The target was the type II restriction enzyme NspV from Nostoc sp.

Target sequence: TILTIEALRTEAAIFSAAESIHPEPLLYGVTDGKAVGTYIEQKFRLYLKEHYEFVQGNSASGIDFPGLLVDVKVTSIRQPQSSCPFKSARQKIFGLGYSLLIFVYDKIDNSTNRTATLNILHTIYVSAERTADFQMTRGIRNILANEGNKDDLIAFMSDRNLPVDEIEAGNVADEILRNPPMQGFLTISNALQWRLQYGRVIERAGQEDGILTVYRNNP

Starting antibody Fv, with the heavy chain (HC) and light chain (LC) each numbered sequentially: VH: QVQLVESGGGVVQPGRSLRLSCTASGFTFHLYFMHWVRQAPAKGLEWVAVIWYDGSIKYYADSVKGRFTFSRDNSQDTLYLQLNSLRPEDTAVYYCARHPLRQHPKYGAFDIWGQGTMVTVSS VL: AIRMTQSPSSFSASTGDRVTITCRASQDISSWVAWYQQKSGKAPKFLIYYASTLQSGVPSRFSGSGSGTDFTLTINSLQSEDFATYYCQQYYSAPFTFGQGTRVEIT

This is the structural model for those sequences.
Amino acid sequence: TILTIEALRTEAAIFSAAESIHPEPLLYGVTDGKAVGTYIEQKFRLYLKEHYEFVQGNSASGIDFPGLLVDVKVTSIRQPQSSCPFKSARQKIFGLGYSLLIFVYDKIDNSTNRTATLNILHTIYVSAERTADFQMTRGIRNILANEGNKDDLIAFMSDRNLPVDEIEAGNVADEILRNPPMQGFLTISNALQWRLQYGRVIERAGQEDGILTVYRNNP
Amino acid sequence: QVQLVESGGGVVQPGRSLRLSCTASGFTFHLYFMHWVRQAPAKGLEWVAVIWYDGSIKYYADSVKGRFTFSRDNSQDTLYLQLNSLRPEDTAVYYCARHPLRQHPKYGAFDIWGQGTMVTVSS
Amino acid sequence: AIRMTQSPSSFSASTGDRVTITCRASQDISSWVAWYQQKSGKAPKFLIYYASTLQSGVPSRFSGSGSGTDFTLTINSLQSEDFATYYCQQYYSAPFTFGQGTRVEIT
């Protein structure tokens, strides 16, 4: 069976529910969020590989499901963030260029039983056009709504320290005027790689077009 | 076909060392936790150690902690168990066993076992 | 570590008999129990997981039950190929401990 985005979301919900009740004794005492995240991601991909055909990600493609243009992110509810490779400053305005499937977990160790549980509290699908930075897109959309021009856009990008030179800033401003961006819902910080913060998409899932609740564990 | 093959067993004197190997084939090795389980002659099964799919984290039974070292080489699809300071009570058949990384409840059980390799520790 | 106690340690039976083997955990482990069959000189064979679910290819005469601390493996109408040693194993908490085994012998 060929994997579709709809099937991916359905399977992610099933996986999230099952993982939330499954004891994870080998995660007991593990504090490395990267190790926990890789563990969940590998489990999910292996689960899909048994039932679906899809192009798998590798170092060259840079995302987990290149045929669907979807990347999987796994993060703790306690600090819901991750990183991704910097490709272009345009990503803060127009989006990452791919969609995100985000698993948000709360890991609970039980010292009496020496086991752990990975409670998946949220699983969220963020469509590619919603993966841009919230503040950057909000500011740009306000400028456009107030009939701002190219110079206003360039000044705004400079004020927000968008990492572009003068020529690139002009090109991006022209592109914005031709194709105004949608409101983004990530917080994207500059670093050696992009730091993506997910607090807003967790809060707004199911309330915005392109930010879908795939799974939610409500106590 | 999915297969695990242990090797490196033998007869050694107390206090000596051995290195066991387990070679995997027929599956994507780096997606699995791997375990060693041993069985003394005419005795039951005893869990010995687990290693994470990437080799980063290892856990040992108290009876072997500090003496045994588990490692893996994912480029060669091979597990290693270094047995140091061997004692007569370490005499056993040593099995490697596969632990699937999958969600389903069976994926905390050992679905594929090797044939075992015999370690005898005696003077 | 969670102790798994099997009983009986050995059992003599004839083909066609119903055989019941019990396993008790030293603490509540929900249903995270597996059962294995081991014939002399061979590696263990995986039979049952999650206390009661048969692995693919295992004959329907095998069944498992239990939750919490008390678990059973039942063989309805024992066959000649079922004479072996049976082990329960908990996989709720590391170390993943086994019962001491139950040897099912022909009378």

Every structure and outcome described here was computed, and none was measured.

## Candidate 1: LC positions 91 and 94

Changing LC tyrosine 91 to valine and LC alanine 94 to threonine gave a candidate predicted to bind about as well as the starting design, which served as the baseline. Both positions lie in CDR-L3. LC position 91 only grazed target Pro25 with either side chain, suggesting that the ring contributed little directly.

LC Ala94 had lightly touched target Pro25, Leu26 and Arg114, whereas LC Thr94 hydrogen-bonded to target Arg114 through its own backbone. Elsewhere, HC His104 gained contact with target Ile21, but HC Trp52 lost target Val30 and Ala35, and HC Tyr53 lost target Thr38. The gains and losses may have cancelled. Neither substitution was kept.

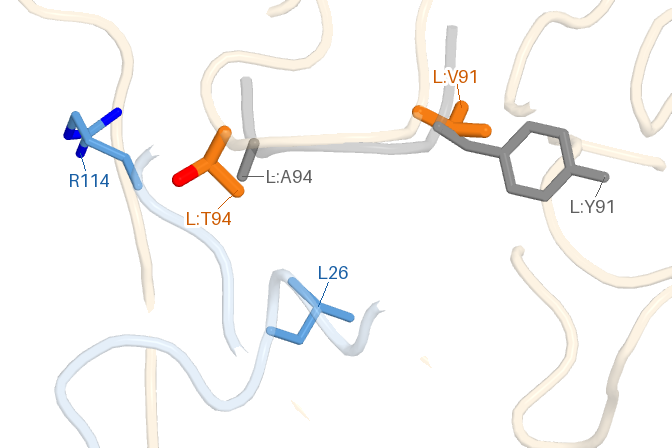
LC alanine 94 to threonine and LC tyrosine 91 to valine, with old side chains in gray, new ones in orange, and target Leu26 and Arg114 in blue. The close-ups each come from a single predicted structure, whose polar contacts are dashed; some don't hold up in repeat predictions, and the text doesn't count them.

## Candidate 2: HC positions 101 and 102

With HC leucine 101 to aspartate and HC arginine 102 to lysine, predicted affinity decreased relative to the baseline. In CDR-H3, HC Leu101 had rested against Tyr39 and Lys43 on a target helix, while HC Arg102 met target Leu46 and formed a salt bridge with target Glu50.

The candidate could not be placed reliably, so its contacts were unknown. Lysine preserves the positive charge, but aspartate puts a short, charged group where a hydrophobic one had fitted. That made aspartate the likelier cause, although the pair did not isolate it. Both were dropped.

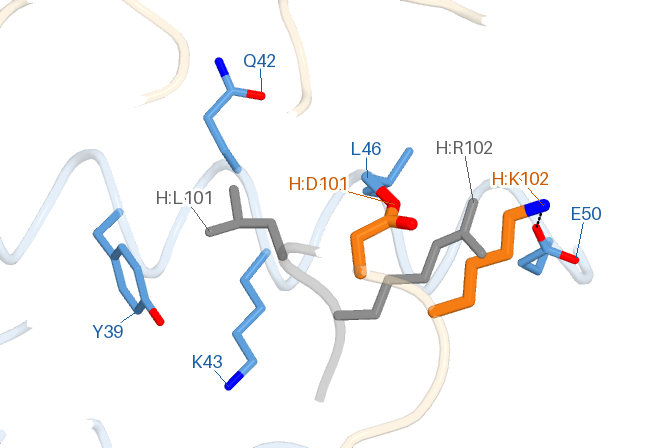
HC arginine 102 to lysine and HC leucine 101 to aspartate, with target Tyr39, Gln42, Lys43, Leu46 and Glu50.

## Candidate 3: LC positions 30 and 94

Versus the baseline, LC serine 30 to arginine with LC alanine 94 to valine was predicted to bind better. LC Ser30, in CDR-L1, had made no consistent contact. The longer arginine reached the target, hydrogen-bonding to the backbone of its Ile21 and lying against its Pro23. LC Val94, like the alanine, only skimmed target Pro25, Leu26 and Arg114.

LC Trp32 also gained target Pro25, while LC Tyr92 lost its hydrogen bond to target Asn113 and its contacts with target Thr115. The arginine's reach offered a plausible explanation, but neither substitution was tested alone. Both entered the baseline.

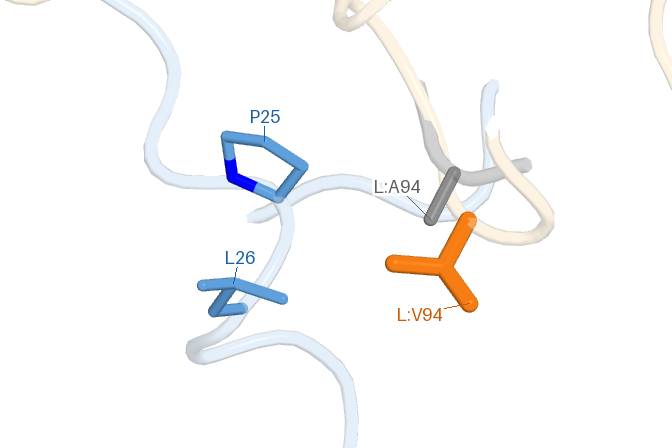
LC alanine 94 to valine, with target Pro25 and Leu26.

## Candidate 4: LC position 94

The LC valine 94 to arginine candidate was predicted to bind far worse. The valine had sat loosely beside target Pro25, Leu26 and Arg114, and no dependable arrangement emerged with arginine. A long, positive side chain may have crowded the nonpolar target loop or been repelled by target Arg114. The valine stayed.

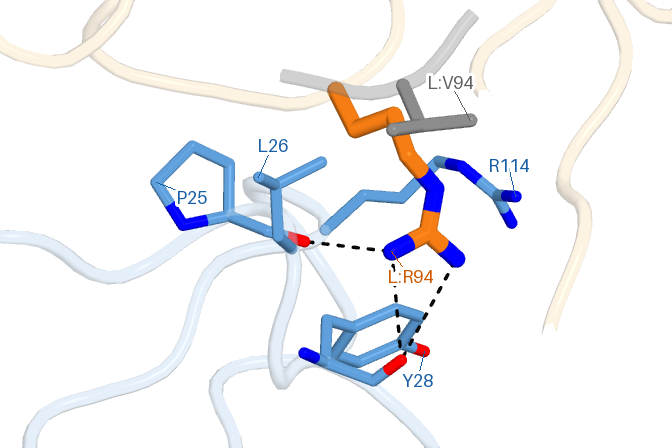
LC valine 94 to arginine, with target Pro25, Leu26, Tyr28 and Arg114.

## Candidate 5: LC position 92

With LC tyrosine 92 to histidine, predicted affinity fell far below the baseline. This CDR-L3 tyrosine had spanned target Pro23 and Asn113, which belong to separate loops. The histidine's placement was too uncertain to interpret, but its smaller, more polar ring probably could not cover the same surface. The tyrosine was retained.

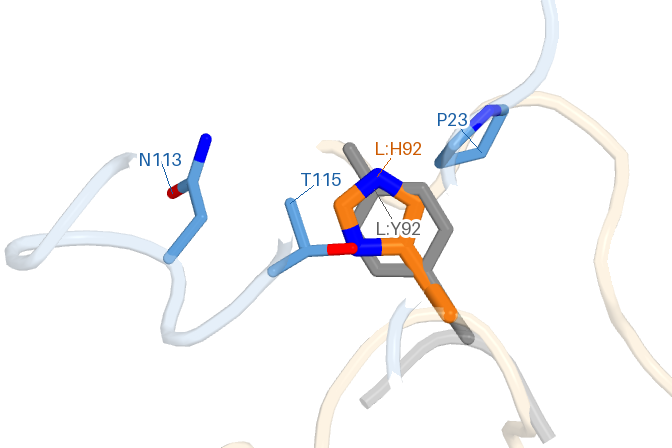
LC tyrosine 92 to histidine, with target Pro23, Asn113 and Thr115.

## Candidate 6: HC position 103 and LC position 92

Compared with the baseline, HC glutamine 103 to tyrosine with LC tyrosine 92 to histidine was expected to bind far worse. HC Gln103, in CDR-H3, had contacted target Phe15 and Tyr47 and used its backbone to hydrogen-bond to target Lys43. LC Tyr92 had rested on target Pro23 and Asn113.

No trustworthy complex was obtained. Because LC His92 alone had already caused a large predicted loss, the result said little about HC Tyr103, except that it did not rescue the histidine. Neither was carried forward.

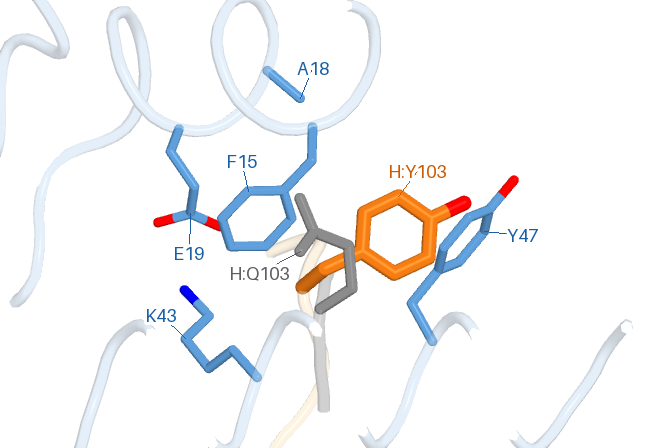
HC glutamine 103 to tyrosine, with target Phe15, Ala18, Glu19, Lys43 and Tyr47.

## Candidate 7: HC position 31 and LC position 32

Changing HC leucine 31 to aspartate and LC tryptophan 32 to tyrosine gave a candidate predicted to bind better. In CDR-H1, HC Leu31 had only brushed target Gln42 and Leu46, and the aspartate settled against the latter. Its negative charge may have suited a helix that also carries target Arg45 and Lys49.

In CDR-L1, LC Trp32 had covered target His22, Pro23 and Pro25. The smaller tyrosine kept target Pro23 and hydrogen-bonded to target His22. LC Tyr92 recovered its contacts with target Thr115, while HC Gln103 lost target Tyr47 and LC Arg30 lost its packing against target Pro23. The benefit could not be assigned to either substitution, and both joined the baseline.

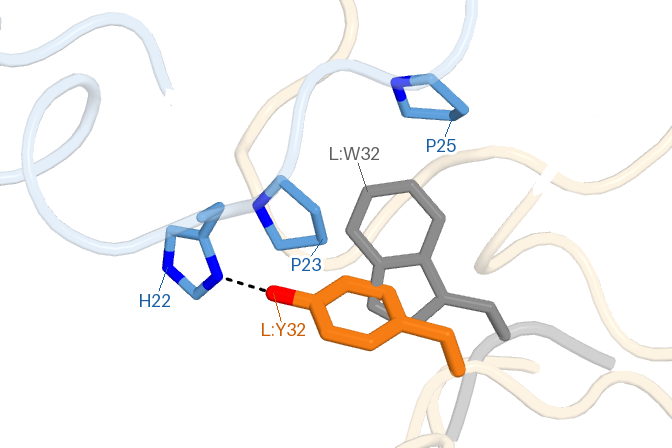
LC tryptophan 32 to tyrosine, with target His22, Pro23 and Pro25.

## Candidate 8: LC position 94

With LC valine 94 to leucine, predicted affinity roughly matched the baseline. The valine by now rested on target Pro25, and leucine extended the contact to target Leu26. HC Asp31 gained hydrogen bonds to target Gln42 and a salt bridge with target Lys49. However, HC Trp52 lost its hydrogen bond to the backbone of target Leu26, and HC Leu101 lost target Tyr39 and Gln42.

The site appeared to accept a somewhat larger nonpolar side chain, in contrast to arginine, but without net benefit. The valine remained.

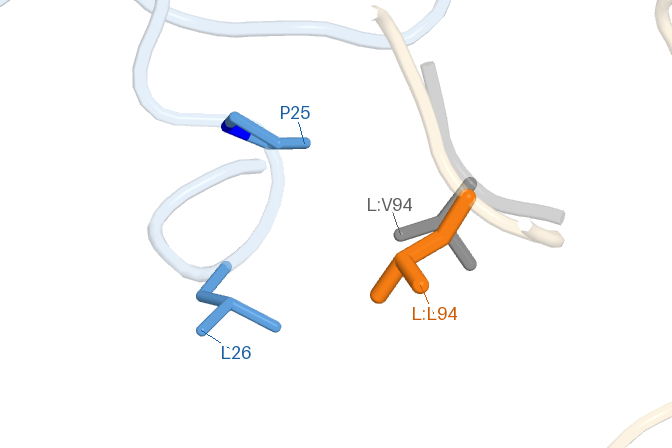
LC valine 94 to leucine, with target Pro25 and Leu26.

## Candidate 9: HC position 50

Versus the baseline, HC valine 50 to arginine was predicted to bind far worse. This CDR-H2 valine had touched target Leu26, a residue also contacted by aromatic HC side chains. The modelling gave no reliable position for the arginine. Most likely, this hydrophobic cluster had neither room for it nor a partner for its charge. The baseline was unchanged.

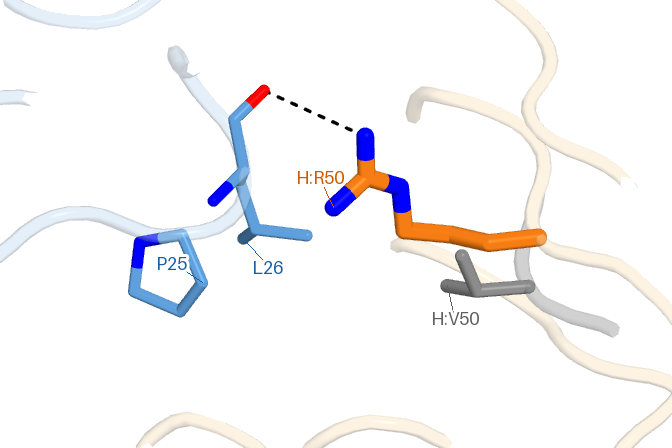
HC valine 50 to arginine, with target Pro25 and Leu26.

## Candidate 10: HC position 102

The HC arginine 102 to tyrosine candidate was predicted to bind about the same as the baseline. There, the arginine had leaned on target Leu46, while the tyrosine spread across target Leu46, Tyr47 and Glu50. The backbones of HC His30 and HC Asp31 gained hydrogen bonds to target Gln42.

Target His22 gained a hydrogen bond from HC His104 but lost its contacts with HC Pro105 and LC Tyr32, and HC Trp52 lost its bond to target Leu26. The broader local packing seemed to be offset elsewhere, and the arginine was kept.

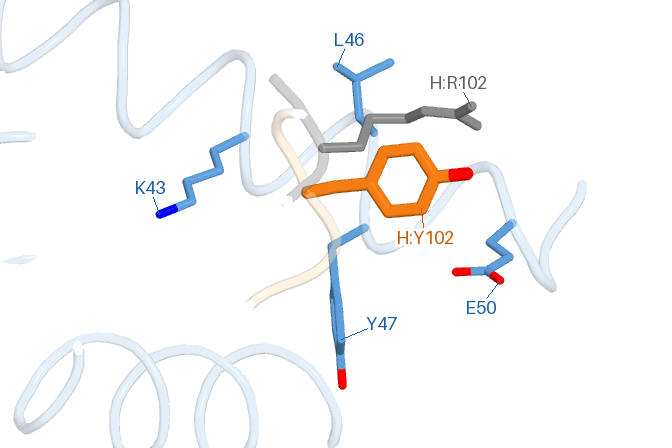
HC arginine 102 to tyrosine, with target Lys43, Leu46, Tyr47 and Glu50.

## Candidate 11: HC position 103

With HC glutamine 103 to methionine, predicted affinity increased relative to the baseline. The glutamine had lain against target Lys43. Methionine instead nestled among Phe15, Ala18, Glu19 and Tyr47 on the target's helices. It is similarly long and flexible but lacks the polar amide, which probably suited this largely hydrophobic patch.

HC Asp31 also gained a hydrogen bond to target Gln42, and HC His104 met target His22, which lost its hydrogen bond with LC Tyr32. As the only substitution, HC Met103 could be credited with the gain, and it entered the baseline.

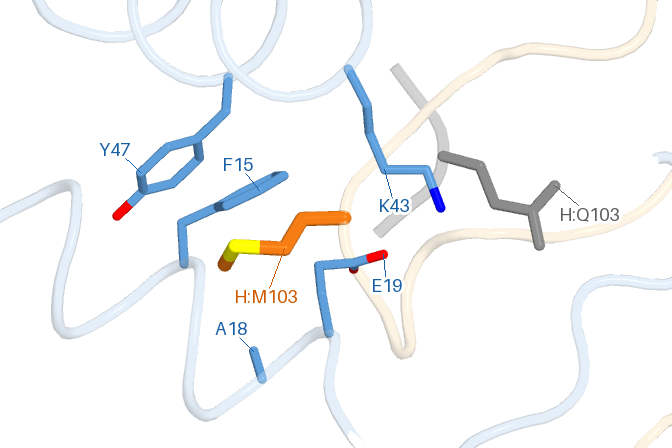
HC glutamine 103 to methionine, with the old binder laid onto the new pose beside target Phe15, Ala18, Glu19, Lys43 and Tyr47.

## Candidate 12: LC position 30

Against the baseline, LC arginine 30 to tryptophan was expected to bind about equally well. The arginine by now only grazed target Ile21, His22 and Pro23, and the broad indole ring lay more firmly against them. LC Tyr32 gained hydrogen bonds to this target loop, and HC Trp52 reached target Val30.

In exchange, target Leu26 lost its contact with HC Val50 and its hydrogen bond with HC Trp52, and LC Val94 slipped from target Pro25. A closer fit at the edge may have come at the centre's expense. The substitution was not kept.

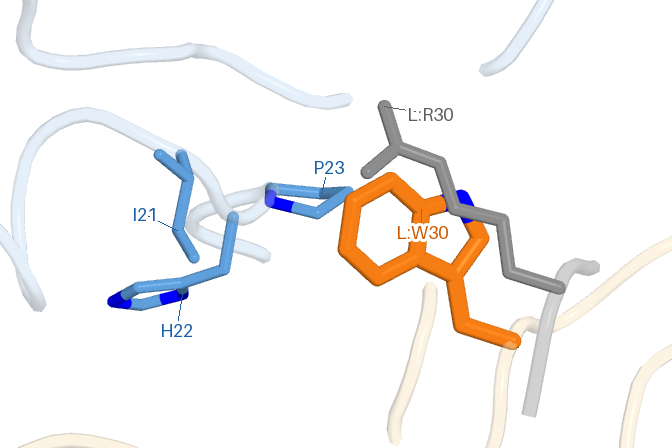
LC arginine 30 to tryptophan, with target Ile21, His22 and Pro23.

## Candidate 13: HC position 99

Changing HC histidine 99 to methionine left predicted binding about the same. This CDR-H3 histidine had been in marginal contact with target Leu26, and methionine fitted more closely, as might be expected beside a leucine.

HC Lys106 gained a salt bridge with target Glu50, and HC Tyr107 a hydrogen bond to target Tyr39. Meanwhile, LC Ser93 traded its hydrogen bonds to target Asn113 and Arg114 for packing against the latter, and HC Trp52 lost its bond to target Leu26. These changes apparently balanced, and the histidine stayed.

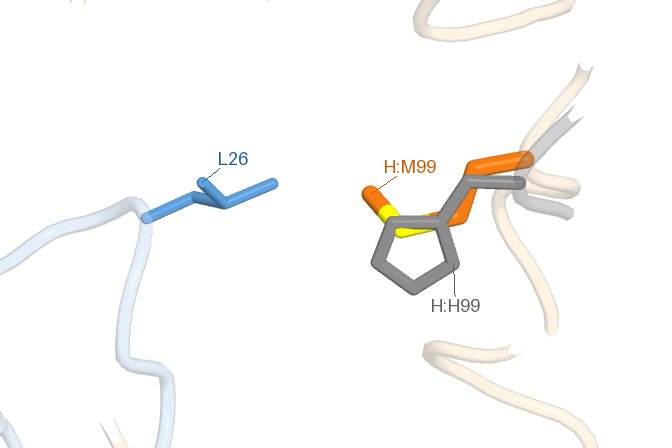
HC histidine 99 to methionine, with target Leu26.

## Candidate 14: HC position 104 and LC position 93

With HC histidine 104 to tyrosine and LC serine 93 to leucine, predicted affinity stayed close to the baseline. In CDR-H3, the tyrosine preserved the histidine's backbone hydrogen bond to target Glu19 and its contact with target His22, and added target Ile21. In CDR-L3, the serine had hydrogen-bonded to the backbones of target Asn113 and Arg114. Leucine, lacking a hydroxyl, only skimmed that region.

HC Tyr107 gained target His22 and Glu24, and LC Tyr32 exchanged packing against target Pro23 for a hydrogen bond to target His22. Target Leu26 lost its HC Val50 contact and HC Trp52 hydrogen bond. The substitutions could have been individually neutral or have offset each other. Neither was kept.

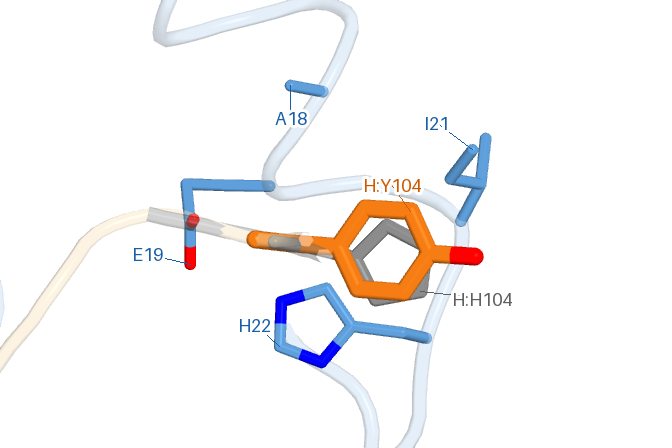
HC histidine 104 to tyrosine, with target Ala18, Glu19, Ile21 and His22.

## The resulting design

Candidate 11 was the best overall and was predicted to bind far better than the start. It carried HC leucine 31 to aspartate, HC glutamine 103 to methionine, LC serine 30 to arginine, LC tryptophan 32 to tyrosine and LC alanine 94 to valine.

Final sequence: VH: QVQLVESGGGVVQPGRSLRLSCTASGFTFHDYFMHWVRQAPAKGLEWVAVIWYDGSIKYYADSVKGRFTFSRDNSQDTLYLQLNSLRPEDTAVYYCARHPLRMHPKYGAFDIWGQGTMVTVSS VL: AIRMTQSPSSFSASTGDRVTITCRASQDIRSYVAWYQQKSGKAPKFLIYYASTLQSGVPSRFSGSGSGTDFTLTINSLQSEDFATYYCQQYYSVPFTFGQGTRVEIT

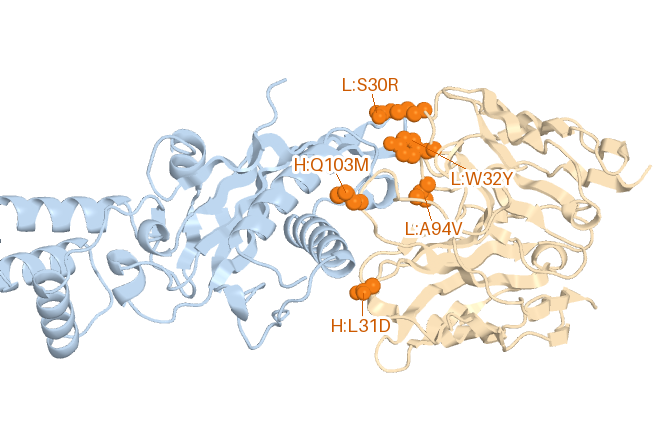
The whole final complex, with the target in pale blue, the binder in pale orange and side chains that differ from the start as orange spheres.

## What the predictions favored

The predictions favored a nonpolar and aromatic centre around target Pro25, Leu26 and Tyr39, supplied by HC Phe33, Val50, Trp52, Tyr53 and Tyr59 and by LC Val94 and Phe96. The evidence for these aromatic residues came from contacts alone. Beside them, tyrosine at LC position 92 linked target Pro23 with target Asn113 and Thr115, and was strongly preferred to histidine.

On the target's helices, the clearest preference was for a flexible, hydrophobic methionine at HC position 103. Leucine at HC position 101 also appeared suitable, as did aspartate at HC position 31, which formed salt bridges with target Arg45 and Lys49 in the final model. Support for those two came from paired substitutions, as did the gains involving LC Arg30, Tyr32 and Val94. LC Arg30 kept no firm contact in the final model.

The predictions argued against arginine at HC position 50 or LC position 94, histidine at LC position 92, and the combination of HC Asp101 with HC Lys102. Extra packing from HC Met99, HC Tyr102, LC Trp30 or LC Leu94 was tolerated but brought no clear gain. Each coincided with loss of the hydrogen bond from HC Trp52 to the backbone of target Leu26, suggesting that new contacts were most useful when the centre stayed intact.